# Mutations in a minibinder against eIF5A

A phenylalanine near the N-terminus of the target, ringed by binder side chains, was the most distinctive residue of this site. The target was eukaryotic translation initiation factor 5A (eIF5A) from Moronidae, and the binder an 89-residue miniprotein. All structures and binding changes described here were computed, not measured.

Target sequence: MADLDFQTGDSGASTTFPMQCSALRKNGHVLLKGRPCKIVEMTTSKTGKHGHAKVHLTGLDIFTQKKYEDICPSTHNMDVPNVTRKEYEVIGLTDGYLSLMDDNGGTREDLKVPDGDMGKEIETKYKNGDNFMVSVTKALNEEQVTGIKSSS

Starting binder: SIYEGRKGGFRVYVLEISYDDDIEENEDGYMIELKVLVEYKGKERELKVVLFVNKELKVENYYVLEDNRLVNPKIAEIIVEIVEKELLQ

A model of the two together, with the target as the first chain:
């Protein structure tokens, strides 16, 4: 017999899953205005005399740090992005692209050095010959270097 | 160690619990991401378990995924109760 009772039905989008707005929590994630956001503020209020609850959400885009807000009824579903992080050893930097190696020895060269202070720090560490790792975040169809880690 | 859970006609075994990412903290509590290996009806399954834990180390909410799809809530509850006991007690 197939194990059809282990999972709920498909959401229709492989990069998100649904949750009721009332089930969201700070530090969790949600799509706001189509962007993958980390929830940094939540408040619940009642509207009208019958106490229908609404949740006011504030999130920061996990890639751009732009602030987004939304208000949703507590019982309505919101889309939650599956956010993954993976650490890679930096083994090269050529023409603004990083060469990265995972813990299985696999390599990739498709990610750019991030803009701004983090990118400058990565370039400096690489030029100095430091051994270091970067954290790569993936959400929806977007993947970027989002952090620097000390040597492992 | 193997931990059995049963509720509502479901039986599941938790075989392994490991951290999948760093623990995130804020003023209200923690978010903990785990890789959890389970056995259900004789098949091993690898799950992502995300816990939202308050400062008193009680799970306030969670979700459980297999390949980005939500696990049946009744089965997820069993798994999370085992994980909470083994990890936070």
């Amino acid at each position: 017999m197939a194990d059809l009772d282990f999972q709920t039905g498909d959401s229709g989008a492989s990069t998100t899953f649904p949750m009721q707005c009332s089930a969201l929590r700070k530090n969790g994630h949600v799509l706001l205005k189509g962007r993958p956001c980390k929830i940094v503020e939540m408040t619940t209020s009642k509207t009208g005399k019958h106490g229908h609850a609404k949740v006011h959400l504030t999130g920061l885009d996990i890639f751009t740090q732009k602030k987004y807000e939304d208000i949703c009824p507590s019982t309505h579903n919101m889309d939650v992005p599956n956010v993954t992080r993976k650490e890679y050893e930096v083994i090269g930097l050529t023409d603004g692209y990083l060469s990265l190696m995972d813990d299985n020895g696999g390599t990739r060269e498709d990610l750019k050095v991030p803009d701004g202070d983090m990118g400058k720090e990565i370039e400096t560490k690489y030029k100095n010959g430091d051994n270091f790792m970067v954290s790569v975040t993936k959400a929806l169809n977007e993947e970027q270097v989002t952090g620097i880690k000390s040597s492992s | 160690s193997i931990y059995e859970g049963r509720k509502g006609g479901f039986r599941v075994y938790v075989l392994e619990i490991s951290y999948d990412d760093d623990i995130e903290e804020n003023e209200d509590g923690y978010m903990i991401e785990l890789k959890v290996l389970v056995e259900y009806k004789g098949k091993e399954r690898e799950l992502k378990v995300v816990l939202f834990v308050n400062k008193e180390l009680k799970v306030e909410n969670y979700y459980v995924l297999e390949d980005n799809r939500l696990v049946n809530p009744k089965i997820a509850e069993i798994i999370v109760e085992i994980v909470e006991k083994e990890l936070l007690q």

Besides surrounding target Phe6, the starting binder laid its strands against target Phe17, Met19 and Arg25, and turned an acidic loop toward target Lys26, Lys38 and Arg85. Each variant was compared with its parent, the best design at that point.

## N26T

Binder Asn26, in the acidic loop, lay against target Asn27 and hydrogen-bonded to it. Threonine came out behind in the prediction. The variant could not be placed reliably on the target, so its contacts were unknown, but the shorter, branched side chain may have been unable to reach the same partner.

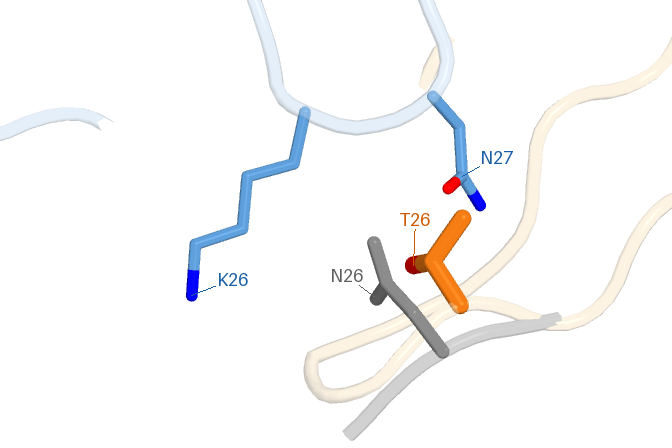
N26T laid onto the parent's pose, with the old side chain gray, the new one orange, and target Lys26 and Asn27 blue. Here and below, any dashes link polar atoms that lie close in one sampled model; the text goes by what most predictions agree on, which may be fewer bonds.

## F52I

Phe52, on the binder's fourth strand, rested against target Arg25 and Gly28. Isoleucine was predicted to weaken binding. No dependable model of the complex emerged; a flat ring plausibly covered the arginine and the exposed glycine backbone better than a smaller aliphatic group could.

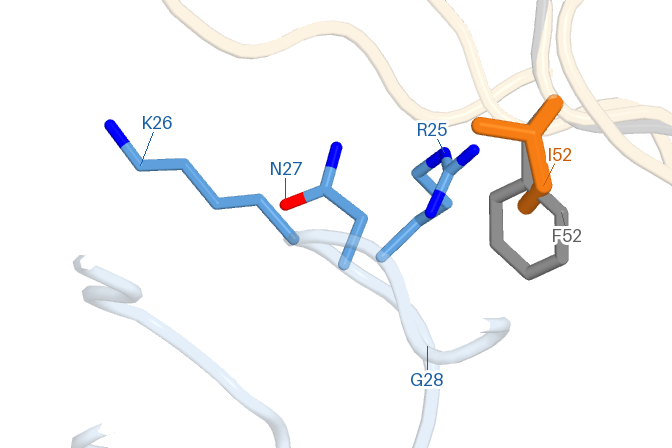
F52I laid onto the parent's pose, with target Arg25 through Gly28.

## K43R

Binder Lys43, on the same strand, only grazed target Asp3. With arginine, predicted binding was essentially unchanged. The new side chain formed a salt bridge with Asp3 and a hydrogen bond to the backbone of target Met1, while binder Asn26 lost its packing against target Asn27. Bonds to a probably mobile chain end may have been worth little.

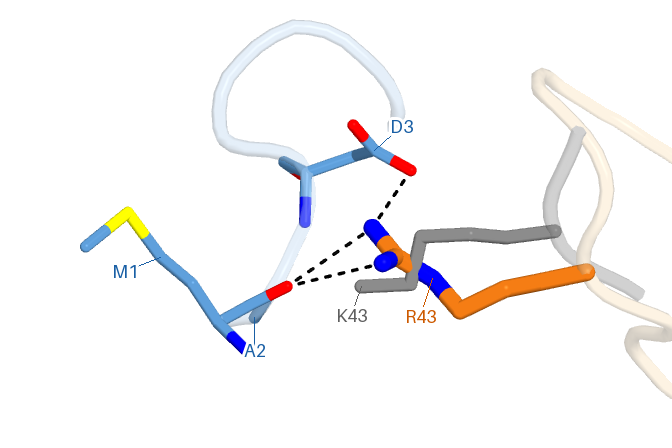
K43R beside target Met1, Ala2 and Asp3.

## N68G

Asn68, in a binder loop, hydrogen-bonded to the backbone of target Ser14 and to target Asn82, which it also leaned against. Glycine brought a large predicted gain, and this variant became the parent.

Gly68 made just a backbone hydrogen bond to target Asn82, and binder Lys48 lost its bond to that residue, so added contacts were not the explanation. Glycine tolerates backbone angles that strain other residues, and it may have relaxed the loop or relieved crowding.

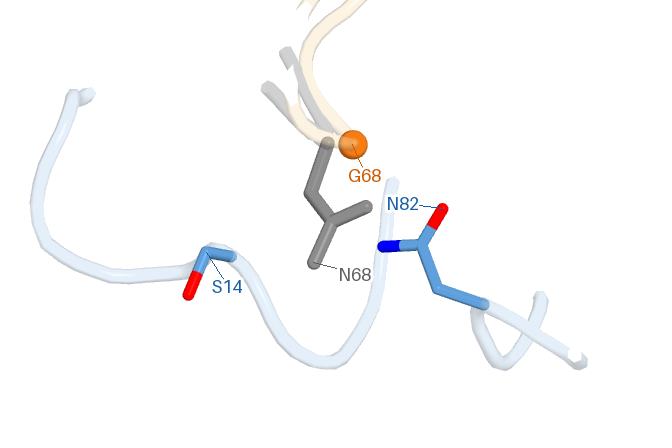
N68G with target Ser14 and Asn82.

## F10Y

On the binder's second strand, Phe10 sat against target Asp5. The predicted effect of tyrosine was neutral. Its ring only brushed Asp5, binder Arg69 lost a hydrogen bond to target Gln7, and binder Glu27 came near the like-charged target Glu41. The added hydroxyl apparently found no useful partner.

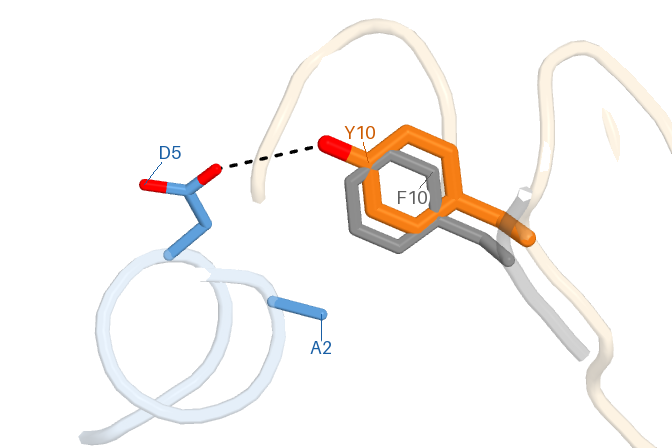
F10Y near target Ala2 and Asp5.

## S18E

Binder Ser18, also on the second strand, had no consistent contact with the target. Glutamate was predicted to stabilize the complex and was carried forward. It made no lasting contact either, and the salt bridge from binder Arg45 to target Asp3 disappeared. The contacts did not explain the gain, though longer-range attraction to the target's basic residues was a possibility.

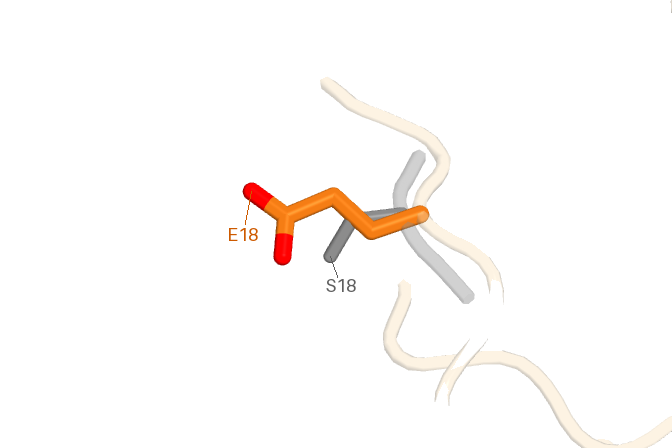
S18E, with no target residue close enough to draw.

## L70P

Leu70, in a binder loop, shared a backbone hydrogen bond with target Thr8 and nestled against target Phe17 and Pro18. Proline came out far behind in the prediction. It kept the Thr8 bond and the Phe17 contact but no longer reached Pro18, and new salt bridges from binder Lys43 and Arg45 to target Asp3 did not compensate. Reduced hydrophobic coverage and a stiffened loop were likely causes.

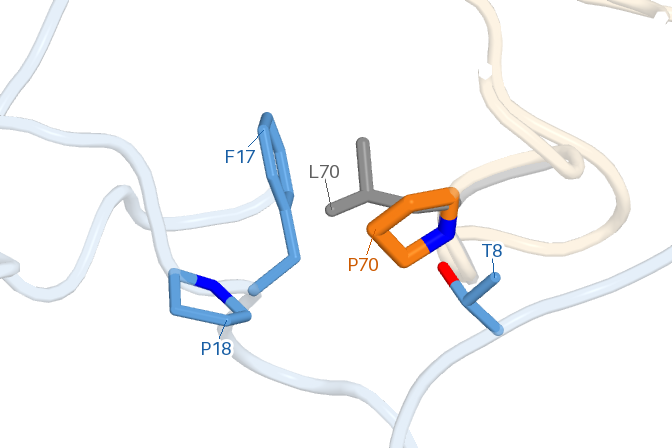
L70P with target Thr8, Phe17 and Pro18.

## N61V

Asn61, on the binder's fifth strand, hydrogen-bonded to the backbone of target Ala23 and touched both that residue and target Arg25. Valine caused a large predicted loss. The variant's position on the target was too uncertain to assign contacts. A side chain that branches right beside the backbone may have fitted this spot poorly.

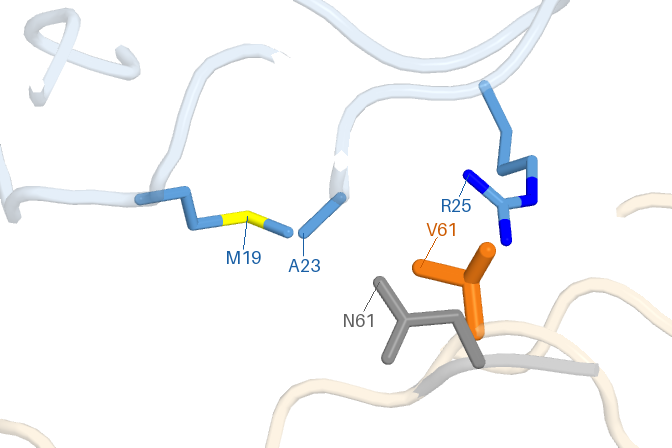
N61V laid onto the parent's pose, with target Met19, Ala23 and Arg25.

## E25M

Binder Glu25, in the acidic loop, made glancing contact with target Asn27. For methionine, the predicted effect was negative. Its contact was just as marginal, and binder Arg45 regained its salt bridge with target Asp3, neither of which accounted for the loss. Removing negative charge near a basic surface may have mattered.

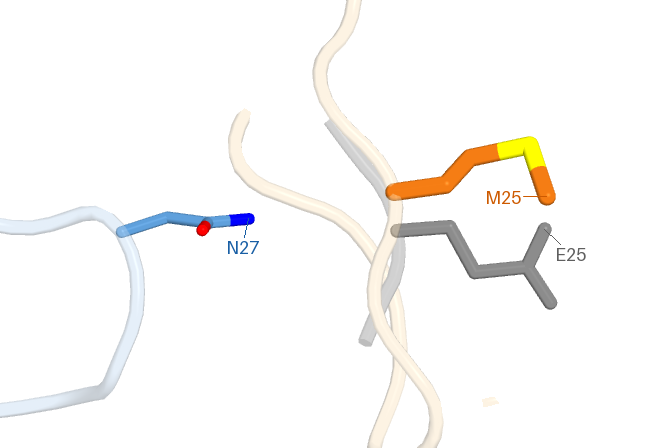
E25M next to target Asn27.

## D21E

Asp21, in the same binder loop, formed a salt bridge with target Arg85. Glutamate came out level with the parent in the prediction. It lay against Arg85 without the bridge, while binder Met31 reached target Gly28 and binder Arg45 paired with target Asp3. These changes may have cancelled out.

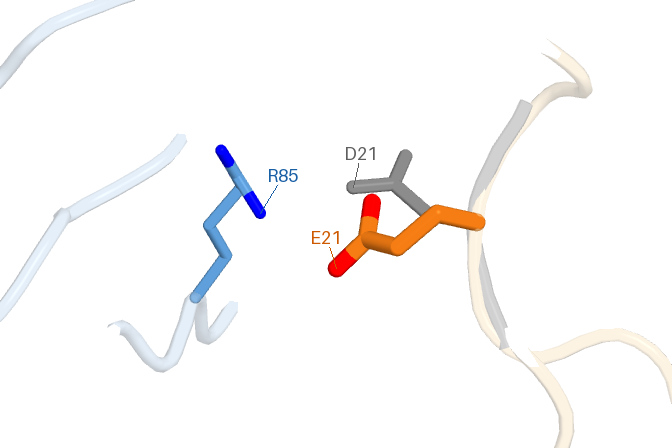
D21E beside target Arg85.

## L47I

Binder Leu47, on the fourth strand, formed part of the wall around target Phe6. Isoleucine made no appreciable difference to predicted binding. It still met the ring, as binder Val38 now did, suggesting that either aliphatic shape could serve here.

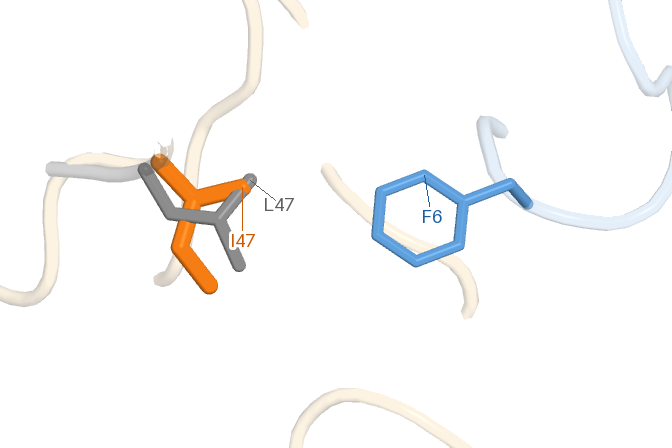
L47I with target Phe6.

## N61A

The parent still carried Asn61, bonded to the backbone of target Ala23 and touching target Arg25. Alanine was predicted to strengthen binding, and this variant became the parent.

Ala61 gave up the Ala23 contacts but stayed against Arg25, and the backbone of binder Glu60 gained a hydrogen bond to that arginine. Valine and alanine both removed the amide, with opposite results, so size and shape probably mattered more than the original bond. A methyl group may have let the strand settle closer.

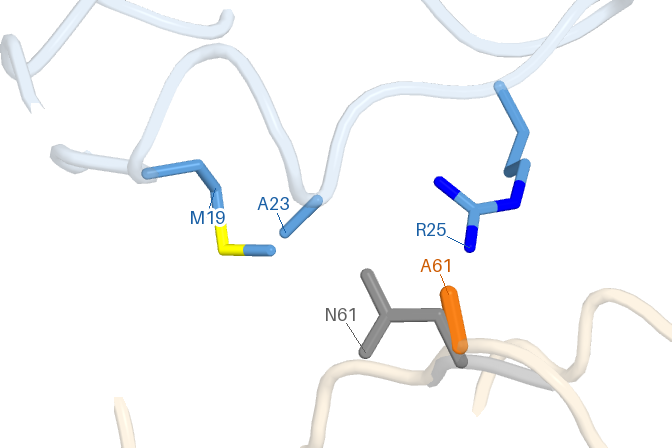
N61A with target Met19, Ala23 and Arg25.

## G9D

Gly9 sat in a binder loop without persistent target contact. Aspartate was predicted to destabilize the complex. It also stayed clear of the target, but the salt bridges from binder Asp21 to target Arg85 and from binder Glu24 to target Lys38 were lost, with binder Asp20 taking over Lys38. Binder Tyr40 moved its hydrogen bond from target Asp5 to the backbone of target Leu4. Replacing glycine may have distorted the turn and shifted how the binder sat.

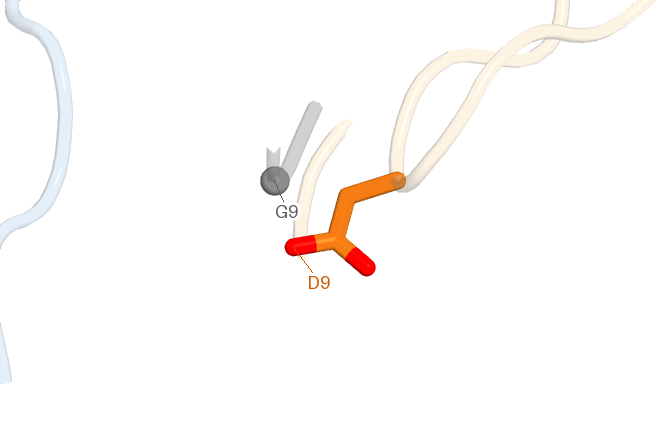
G9D with the parent laid onto the new pose and no target residue near enough to draw.

## I23P

Binder Ile23 lay within the acidic loop but did not itself engage the target. Proline produced a predicted loss. It made no contact of its own, yet binder Asp21, Glu24 and Glu27 lost their salt bridges to target Arg85, Lys38 and Lys26, respectively. Its constrained backbone probably reshaped the loop that positioned those charges.

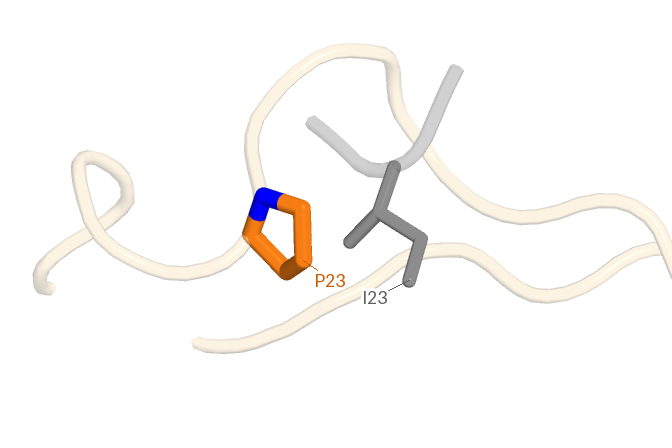
I23P with the parent laid onto the new pose and no target residue in range.

## M31Y

Met31, on the binder's third strand, rested on target Asn27. The tyrosine variant came out behind in the prediction. It preserved that contact, but the backbone bond from binder Glu60 to target Arg25 was gone, perhaps because the bulkier ring held the surfaces apart.

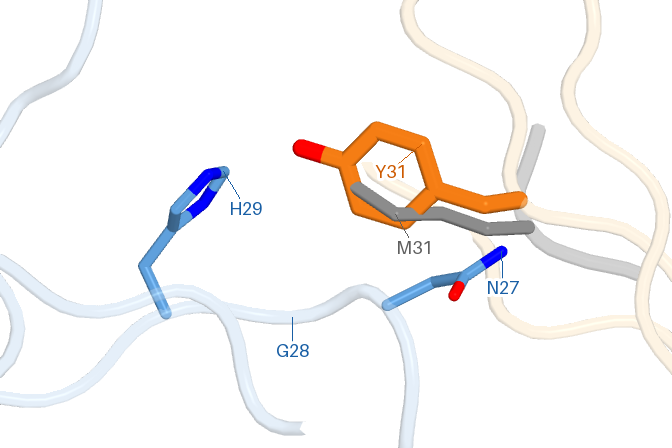
M31Y with target Asn27, Gly28 and His29.

## V83L

Binder Val83, in the helix, had no regular contact with the target. Leucine left predicted binding about where it was. It too stayed off the interface, which probably limited its influence, although binder Glu66 and Arg69 lost backbone-mediated bonds to target Gln7 and Asp10, and binder Val38 reached target Phe6.

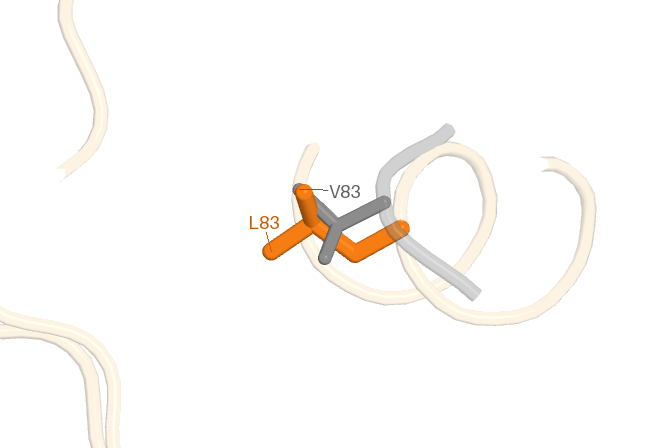
V83L, with no target residue near enough to show.

## N72V

Binder Asn72, in a loop, hydrogen-bonded to the backbone of target Asp5, paired backbone to backbone with target Phe6, and touched target Phe6 and Thr8. Valine gave neither a predicted gain nor a loss. It kept the backbone pairing and lay against target Phe6 and Gln7, while both this position and binder Tyr40 let go of Asp5. The main chain seemed to matter more here than the amide.

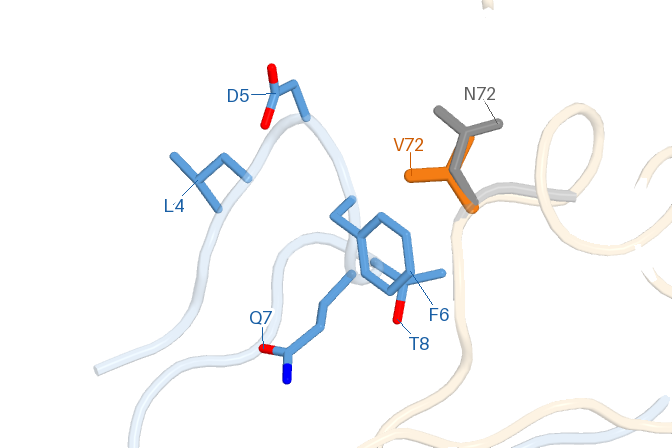
N72V along target Leu4 through Thr8.

## K43E

Binder Lys43 still only skimmed target Asp3. Reversing its charge had a neutral predicted effect. Glutamate made no sustained target contact, and binder Glu66 lost its backbone bond to target Gln7. With lysine, arginine and glutamate faring alike, charge at this edge appeared unimportant.

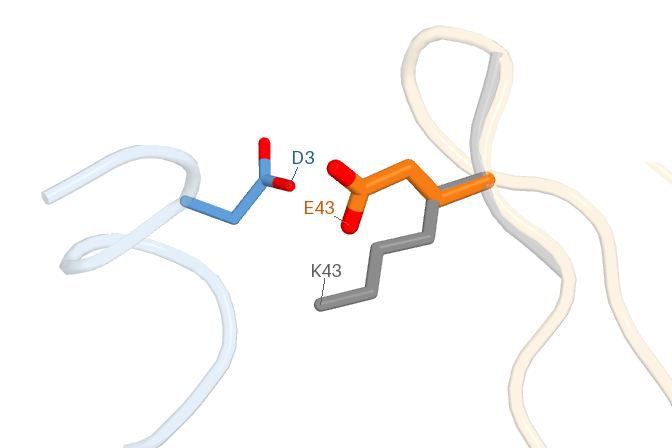
K43E with target Asp3.

## The final design and what the target favored

The best design carried S18E, N61A and N68G. It came out far ahead of the starting binder in the prediction, and its interface was modelled with confidence.

Final binder: SIYEGRKGGFRVYVLEIEYDDDIEENEDGYMIELKVLVEYKGKERELKVVLFVNKELKVEAYYVLEDGRLVNPKIAEIIVEIVEKELLQ

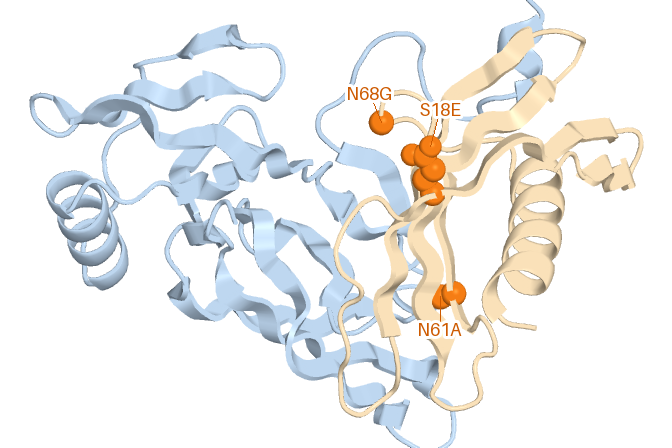
The whole final complex, with the target pale blue, the binder pale orange and the mutated side chains as orange spheres.

The predictions favored a binder that enclosed target Phe6 with Tyr40, Arg45, Leu47, Val71 and Ile75, and paired its backbone at positions 70 and 72 with target Thr8 and Phe6. Binder Tyr63, Leu65 and Leu70 covered the hydrophobic stretch from target Phe17 to Met19, while binder Asp21, Glu24, Glu27 and Asp28 supplied negative charge for target Arg85, Lys38 and Lys26. Many of these positions were never mutated, so their roles rested on modelled contacts alone.

Among the binder positions tested, the predictions preferred glycine at 68, a small alanine at 61, glutamate at 18, leucine at 70, an aromatic ring at 52, asparagine at 26 and methionine at 31. They accepted either leucine or isoleucine at 47, valine at 72 and either charge at 43. They disfavored proline at 23 or 70, the β-branched replacements at 26, 52 and 61, tyrosine at 31, aspartate at 9 and methionine at 25. Extra salt bridges to target Asp3 never accompanied a predicted gain, whereas trimming the side chains facing target Asn82 and Arg25 to glycine and alanine did.